A binder for this site has to solve two chemical problems at once: it must cover a patch of aromatic and aliphatic side chains, and it must accommodate the charged and polar groups around that patch. The target is the sulfur carrier subunit of molybdopterin synthase from Bacteroidota, and the binder is a nanobody. All structures and binding outcomes here come from computation, and none has been measured.

Target sequence: MQIKLKYFGEIAELIGSTEEVIKVDEGYYSNHLCNLLEKKHRGINSINYRIAINQAISNDTVVLNEADEVAFLPSFAGG

Starting nanobody: EVQLQESGGGLVQAGGSLRLSCAASGSTFRIFYAGWYRQAPGKQREVVAVITSGGSTEYVDSVKGRFTISRDNAKNTVYLQMNSLKPEDTAVYYCNVIFARPPLSSEWGKGTLVTVSS

Predicted complex (target, then binder):
Amino acid sequence: MQIKLKYFGEIAELIGSTEEVIKVDEGYYSNHLCNLLEKKHRGINSINYRIAINQAISNDTVVLNEADEVAFLPSFAGG
Amino acid sequence: EVQLQESGGGLVQAGGSLRLSCAASGSTFRIFYAGWYRQAPGKQREVVAVITSGGSTEYVDSVKGRFTISRDNAKNTVYLQMNSLKPEDTAVYYCNVIFARPPLSSEWGKGTLVTVSS
């Protein structure tokens, strides 16, 4: 299935792009996606971020669906 | 086309206050997520404060208790109230606004210079 990734702020600057489309297995979880991107783009794990799935900020691991939009947003964890 | 107009920067003495504004024009979409960023000479642009569509705010530790981010949804405007300014706050301040449209997209302001003299 295809997932649309959107990168904002410092995250976009680190990656050098504002968007990406990736193909993952059906039933892929949001935490697996974050781990995949942290391996692909060295340095992202040093940036505090949160995700929004289809314009809803996600606080928990959830299953992803075909054509979901996952936005990576700058955030803080105490600074 | 959406444009962001920043205002409120300037020269101020340490301990002073400034209020930055970032007004969006040309947009029919609501603000989903917004932030103020700053870039000091020779450094990368860093996030200073963020505000969600629900009104939750977060700040970098160095500005907590001194800076307040807010927004006026009716005016599509984001504010940064900066109190107790320090020389280390000197930077070009940028707003970044993410509009609630499919797909999500963001706009950057052109920046407003804040200079804090000791």
């Amino acid at each position: 299935m295809q997932i649309k990734l959107k990168y904002f702020g410092e995250i976009a600057e680190l990656i050098g792009s504002t968007e990406e489309v990736i193909k993952v297995d059906e039933g892929y979880y949001s935490n697996h996606l974050c781990n995949l991107l942290e391996k692909k783009h060295r340095g992202i794990n040093s940036i505090n971020y949160r995700i929004a799935i289809n314009q809803a900020i996600s606080n928990d691991t959830v299953v992803l669906n075909e054509a979901d939009e996952v936005a990576f947003l700058p955030s803080f964890a105490g600074g | 086309e959406v444009q962001l107009q920043e205002s409120g920067g300037g020269l101020v003495q340490a301990g002073g206050s400034l209020r930055l504004s970032c007004a969006a024009s040309g947009s029919t979409f609501r603000i989903f997520y917004a932030g103020w960023y700053r870039q000091a000479p020779g450094k990368q642009r860093e996030v200073v404060a963020v505000i969600t569509s629900g009104g939750s705010t977060e700040y970098v530790d160095s500005v907590k208790g001194r800076f307040t981010i807010s927004r006026d949804n009716a005016k599509n405007t984001v504010y940064l109230q900066m109190n107790s300014l320090k020389p280390e706050d000197t930077a070009v301040y940028y707003c970044n606004v993410i509009f609630a449209r499919p797909p999500l997209s963001s706009e950057w302001g052109k920046g407003t210079l804040v200079t804090v003299s000791s």

Residues are numbered sequentially along each chain, without an antibody numbering scheme. The target's Phe8, Leu73 and Phe76 supply much of the site's nonpolar surface, bordered by Lys6, Glu13, Arg50, Gln55 and Glu69. Each step modifies the parent sequence, meaning the best design so far, and is compared with it.

The first step puts glutamine in place of Glu58 and valine in place of Tyr59, both in CDR2. Glu58 forms a salt bridge with the target's Arg50, hydrogen-bonds to Ser75 and the Phe76 backbone, and packs against Phe76, which Tyr59 only grazes. The variant is predicted to bind more tightly and becomes the parent sequence. Gln58 keeps everything but the salt bridge, and Val59 remains peripheral, so the contacts offer no obvious explanation.

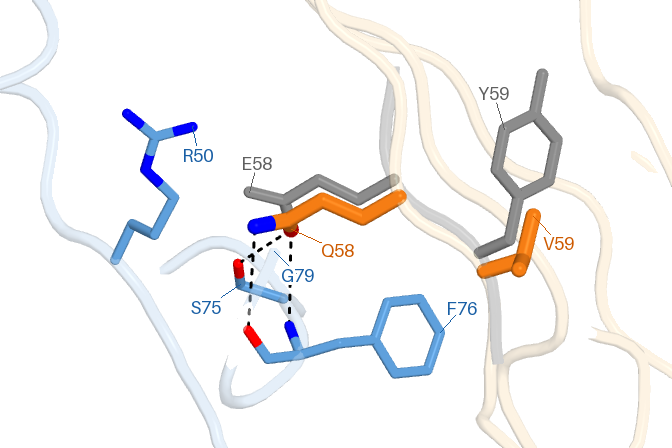
Glutamine in place of Glu58 and valine in place of Tyr59 near the target's Arg50, Ser75 and Phe76, with old side chains gray, new ones orange and target residues blue. Here and below, any dashes link polar atoms that lie close in one sampled model; the text counts only contacts that most of the models share.

Next comes glutamate in place of Gln58, the neutral contact with the target's Ser75 and Phe76. Predicted binding is about the same, and glutamine stays. The salt bridge to Arg50 returns without evident benefit. This points to Val59 as the source of the earlier gain, perhaps through an effect on the nanobody's own shape.

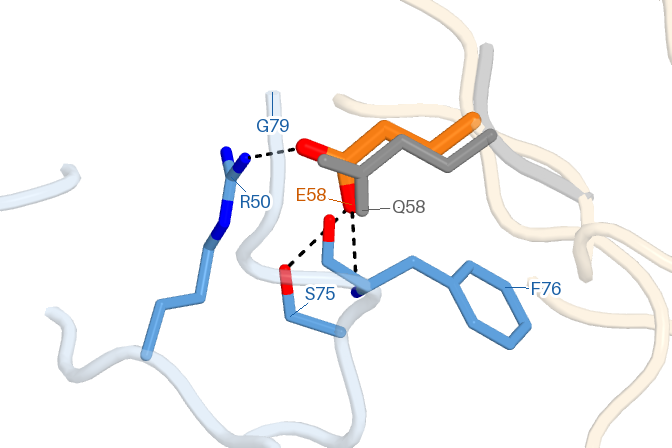
Glutamate in place of Gln58, with the target's Arg50, Ser75 and Phe76.

Valine in place of Phe32 in CDR1 is paired with isoleucine in place of Val50 in CDR2. Phe32 rests on the target's Ala52 and Gln55, and Val50 on Phe76. This design is predicted to bind far more weakly, and no reliable pose emerges. Losing the ring could leave a gap, or isoleucine could crowd Phe76; the pair cannot tell us which.

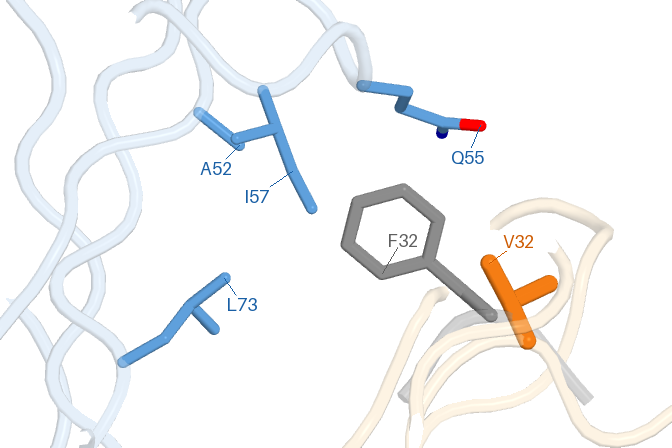
Valine in place of Phe32, overlaid on the parent's pose beside the target's Ala52, Gln55, Ile57 and Leu73.

In CDR3, phenylalanine goes in place of Pro103, which scarcely reaches the target's Glu69. The result is predicted to bind more tightly and is carried forward. Phe103 packs against Glu69, and the neighboring Pro102 gains a backbone hydrogen bond to the target's Gln55. The ring probably covers the carbon portion of the glutamate, while removing a proline may let the loop settle closer.

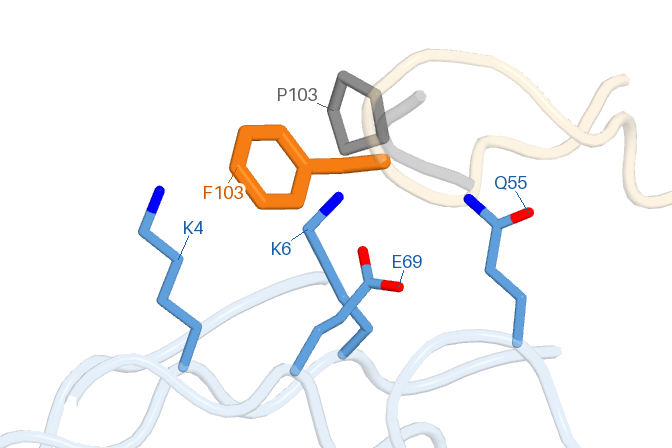
Phenylalanine in place of Pro103, with the target's Lys4, Lys6, Gln55 and Glu69.

Aspartate in place of Thr52 alters a CDR2 residue that leans on the target's Ile57. Predicted binding hardly moves, so threonine remains. Asp52 trades that packing for a salt bridge with the target's Arg50, and the two may be worth about the same.

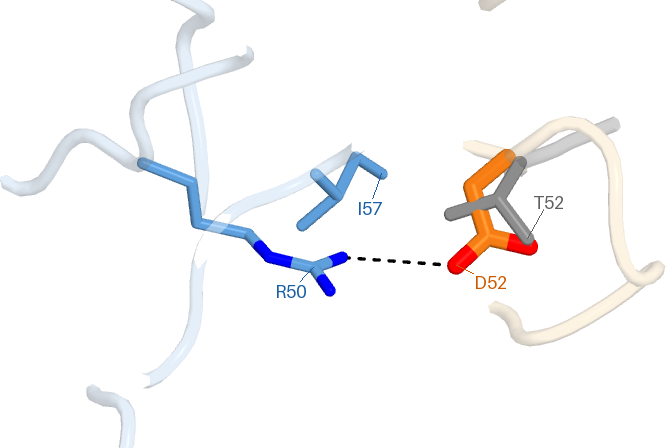
Aspartate in place of Thr52, with the target's Arg50 and Ile57.

The following step tries proline in place of Ala100, a CDR3 residue just brushing the target's Gln55. The prediction is essentially unchanged, and the parent sequence stands. Proline makes equally little contact, and a new hydrogen bond from the binder's Gln58 to the target's Arg50 brings no apparent reward.

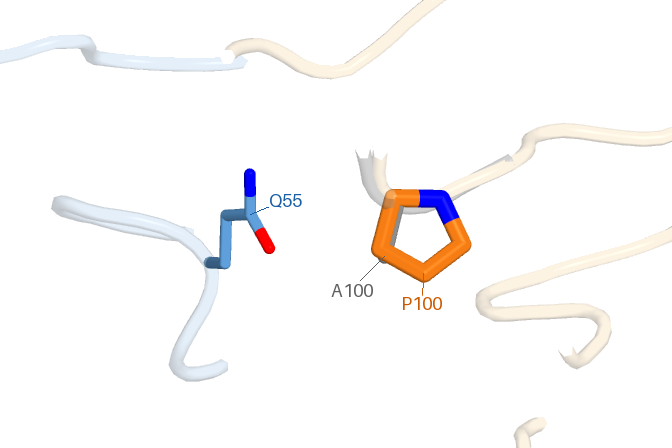
Proline in place of Ala100, with the target's Gln55.

Then comes arginine in place of Pro102, whose backbone hydrogen-bonds to the target's Gln55. Tighter binding is predicted, making this the new parent sequence. Arg102 retains the backbone bond, and Arg30 in CDR1 gains its own hydrogen bond to Gln55. The new side chain finds no partner, so the benefit may be indirect, through loop geometry or overall charge.

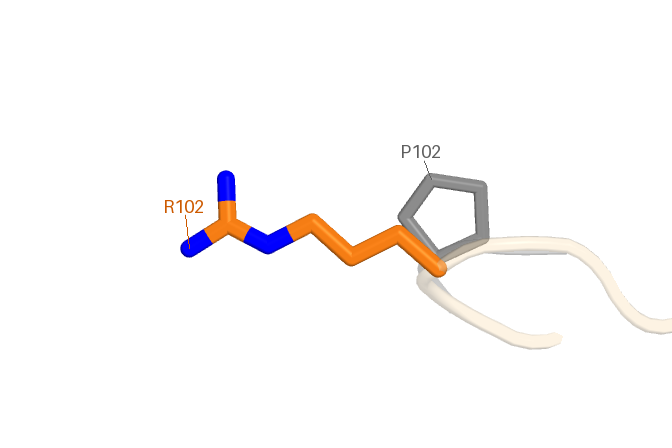
Arginine in place of Pro102, with no target residue near enough to be drawn.

Two CDR3 changes follow together: glutamate in place of Leu104 and asparagine in place of Ser106. Leu104 packs against the target's Phe8, Gln55 and Glu69 and makes backbone hydrogen bonds to Lys6 and Glu69, while Ser106 lies against Phe8. The variant is predicted to bind much more weakly, with no dependable pose. A carboxylate between an aromatic ring and another glutamate is a plausible problem, though the asparagine may contribute.

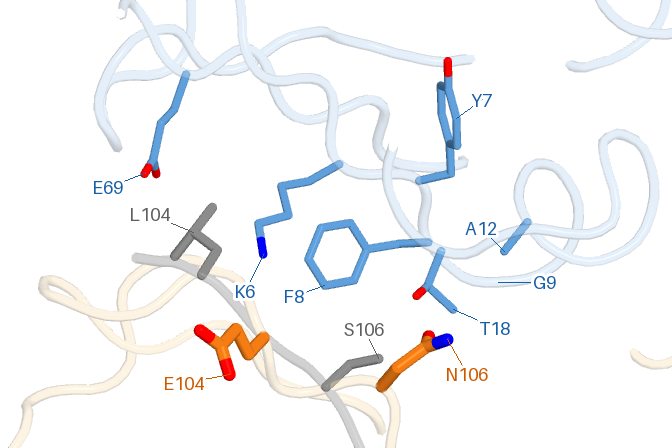
Glutamate in place of Leu104 and asparagine in place of Ser106, with target residues including Lys6, Phe8, Gly9 and Glu69.

Tyrosine in place of Ser105 enlarges a CDR3 residue with only a glancing contact on the target's Phe8. Predicted binding stays level, and the change is not kept. The ring merely skims Lys6 and Phe8, suggesting that it faces mostly solvent.

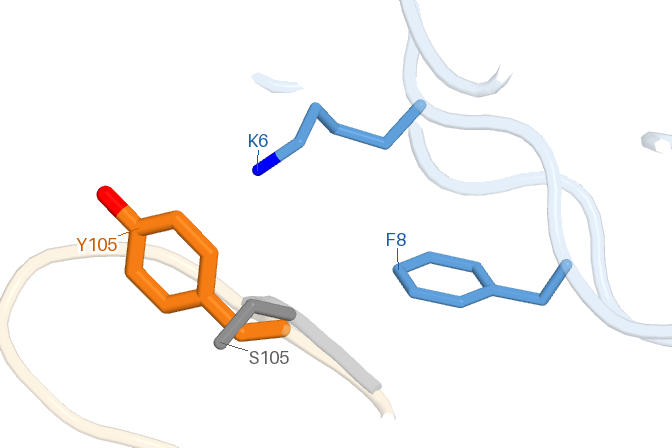
Tyrosine in place of Ser105, with the target's Lys6 and Phe8.

Phenylalanine in place of Leu104 revisits the residue seated among the target's Phe8, Gln55 and Glu69. Far weaker binding is predicted, and the complex has no convincing arrangement. Hydrophobicity alone is apparently insufficient, since a large, flat ring may not fit where leucine does.

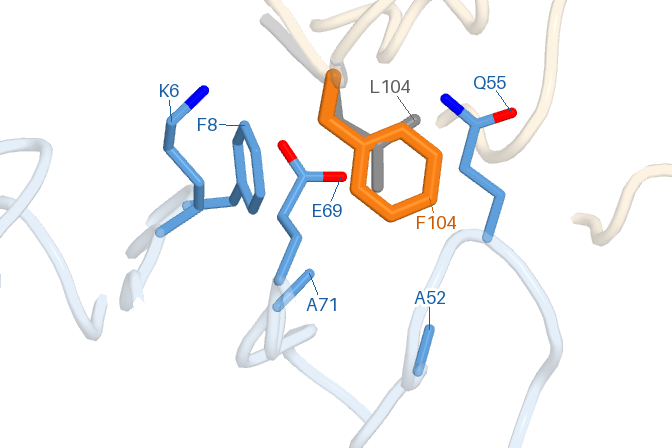
Phenylalanine in place of Leu104, with target residues including Lys6, Phe8, Gln55 and Glu69.

Another CDR3 pair puts tyrosine in place of Ile98 and glycine in place of Ser106, both of which pack against the target's Phe8. The design is predicted to bind much more weakly and yields no trustworthy pose. Tyrosine may be too bulky, or glycine may remove packing and loosen the loop.

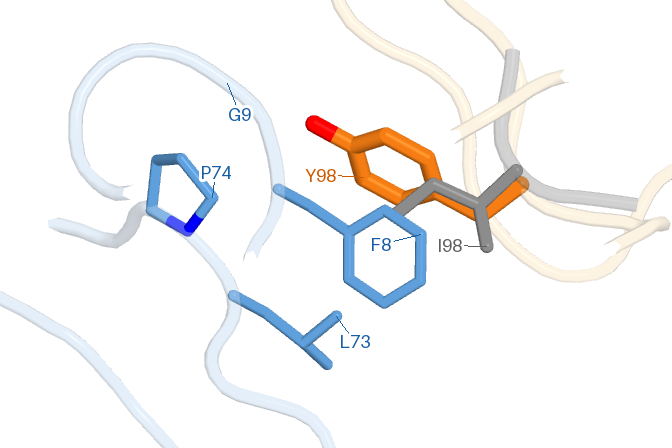
Tyrosine in place of Ile98, overlaid on the parent's pose near the target's Phe8, Gly9, Leu73 and Pro74.

Threonine in place of Ser105 adds a methyl group at the fringe of the target's Phe8. It makes no real difference to predicted binding, and serine stays. The contact remains marginal, again suggesting an exposed position.

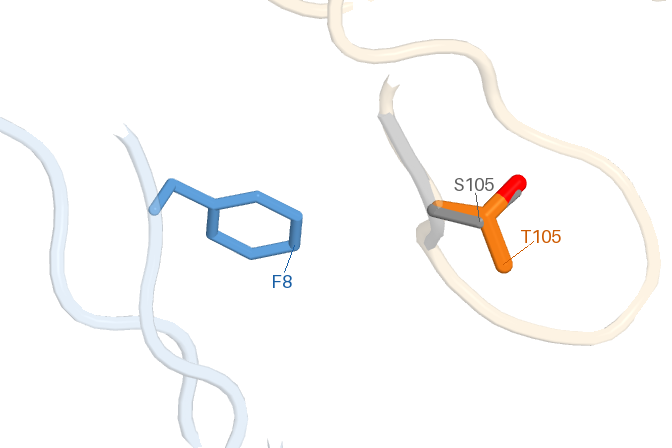
Threonine in place of Ser105, with the target's Phe8.

Phenylalanine in place of Tyr33 in CDR1 arrives with asparagine in place of Thr52. Tyr33 packs against the target's Ile57 and Leu73 and hydrogen-bonds to the Pro74 backbone, and Thr52 also touches Ile57. Together they give a design predicted to bind far more weakly. Phe33 packs on Leu73 and Pro74 but lacks the hydrogen bond, and Asn52 holds no stable contact. The binder's Phe32 picks up Leu73, while its Trp108 loses the target's Gly9. The missing hydroxyl and the lost packing on Ile57 are both suspects, and neither change is tested alone.

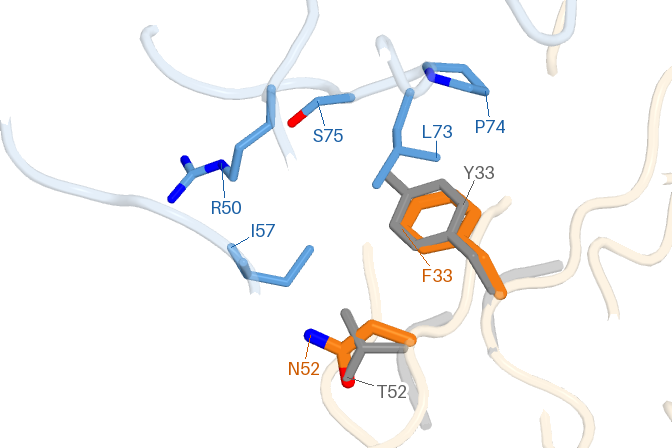
Phenylalanine in place of Tyr33 and asparagine in place of Thr52, with the target's Arg50, Ile57, Leu73 and Pro74.

Aspartate in place of Tyr33 is combined with leucine in place of Phe103. The tyrosine contacts the target's Ile57, Leu73 and Pro74, and Phe103 now lies against Lys4 as well as Glu69. Predicted binding is much weaker, with no well-defined pose. A short, charged side chain probably suits the tyrosine's nonpolar surroundings poorly, but losing the second ring could matter too.

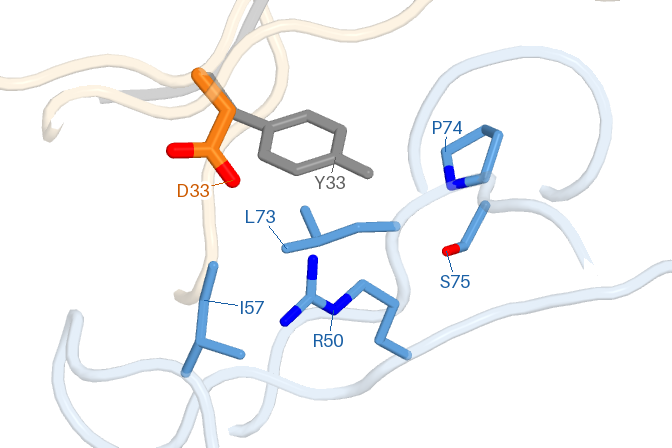
Aspartate in place of Tyr33, overlaid on the parent's pose with the target's Arg50, Ile57, Leu73 and Pro74.

Tryptophan in place of Ile98 changes one of the contacts on the target's Phe8. This variant is predicted to bind far more weakly and cannot be placed with confidence. As a lone change, it supports the idea that there is too little room here for a large ring.

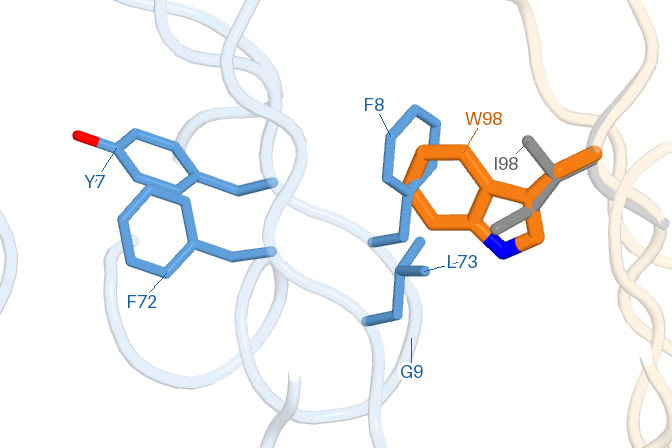
Tryptophan in place of Ile98, overlaid on the parent's pose with target residues including Phe8, Gly9 and Leu73.

Isoleucine in place of Leu104 moves a single methyl branch in the residue that contacts the target's Lys6, Phe8, Gln55 and Glu69. Much weaker binding is predicted. Ile104 packs on Lys6, Phe8 and Glu69 and keeps the backbone bond to Lys6, but loses the one to Glu69 and the contact with Gln55. The binder's Phe103 also comes off Glu69. Branching next to the backbone likely shifts the loop, and all three replacements suggest that leucine's shape matters.

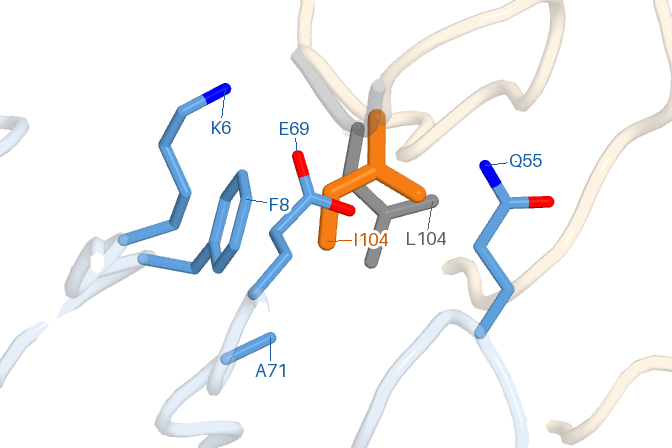
Isoleucine in place of Leu104, with target residues including Lys6, Phe8, Gln55 and Glu69.

The best design overall therefore carries Gln58, Val59, Arg102 and Phe103. It is predicted to bind far more tightly than the starting nanobody, with moderate confidence in the modelled interface.

Final nanobody: EVQLQESGGGLVQAGGSLRLSCAASGSTFRIFYAGWYRQAPGKQREVVAVITSGGSTQVVDSVKGRFTISRDNAKNTVYLQMNSLKPEDTAVYYCNVIFARRFLSSEWGKGTLVTVSS

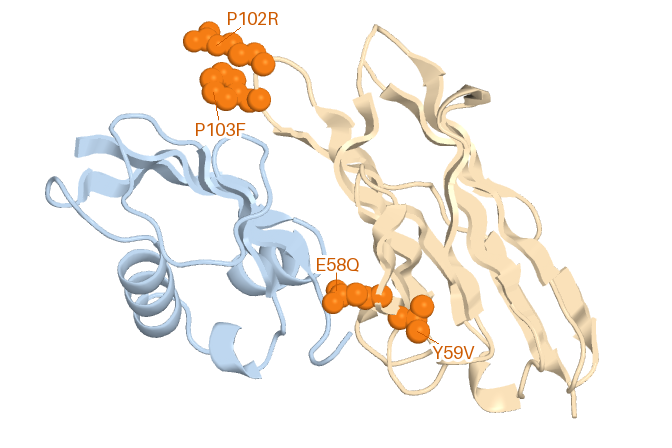
The final complex, with the target pale blue, the binder pale orange and side chains that differ from the start shown as orange spheres.

For this target, the predictions favor closely fitted aliphatic side chains against Phe8: leucine at binder position 104, its backbone bonded to the target's Lys6 and Glu69, and isoleucine at 98. They also favor phenylalanine at 103 over the target's Lys4 and Glu69, arginine over proline at 102, and valine at 59, although the last two seem to act indirectly. Paired changes suggest, less firmly, keeping the binder's Phe32 and Tyr33 as aromatic cover, with the tyrosine hydroxyl reaching the target's Pro74. The binder's Val47, Val50, Val60 and residue 58 surround the target's Phe76, and Arg45 pairs with its Glu13, though among these only 58 is varied alone.

Binder positions 100 and 105 tolerate the changes tried, and salt bridges to the target's Arg50 add no predicted benefit. The things to avoid are large rings at 98 or 104, branching beside the backbone at 104, and probably a negative charge at 33 or 104.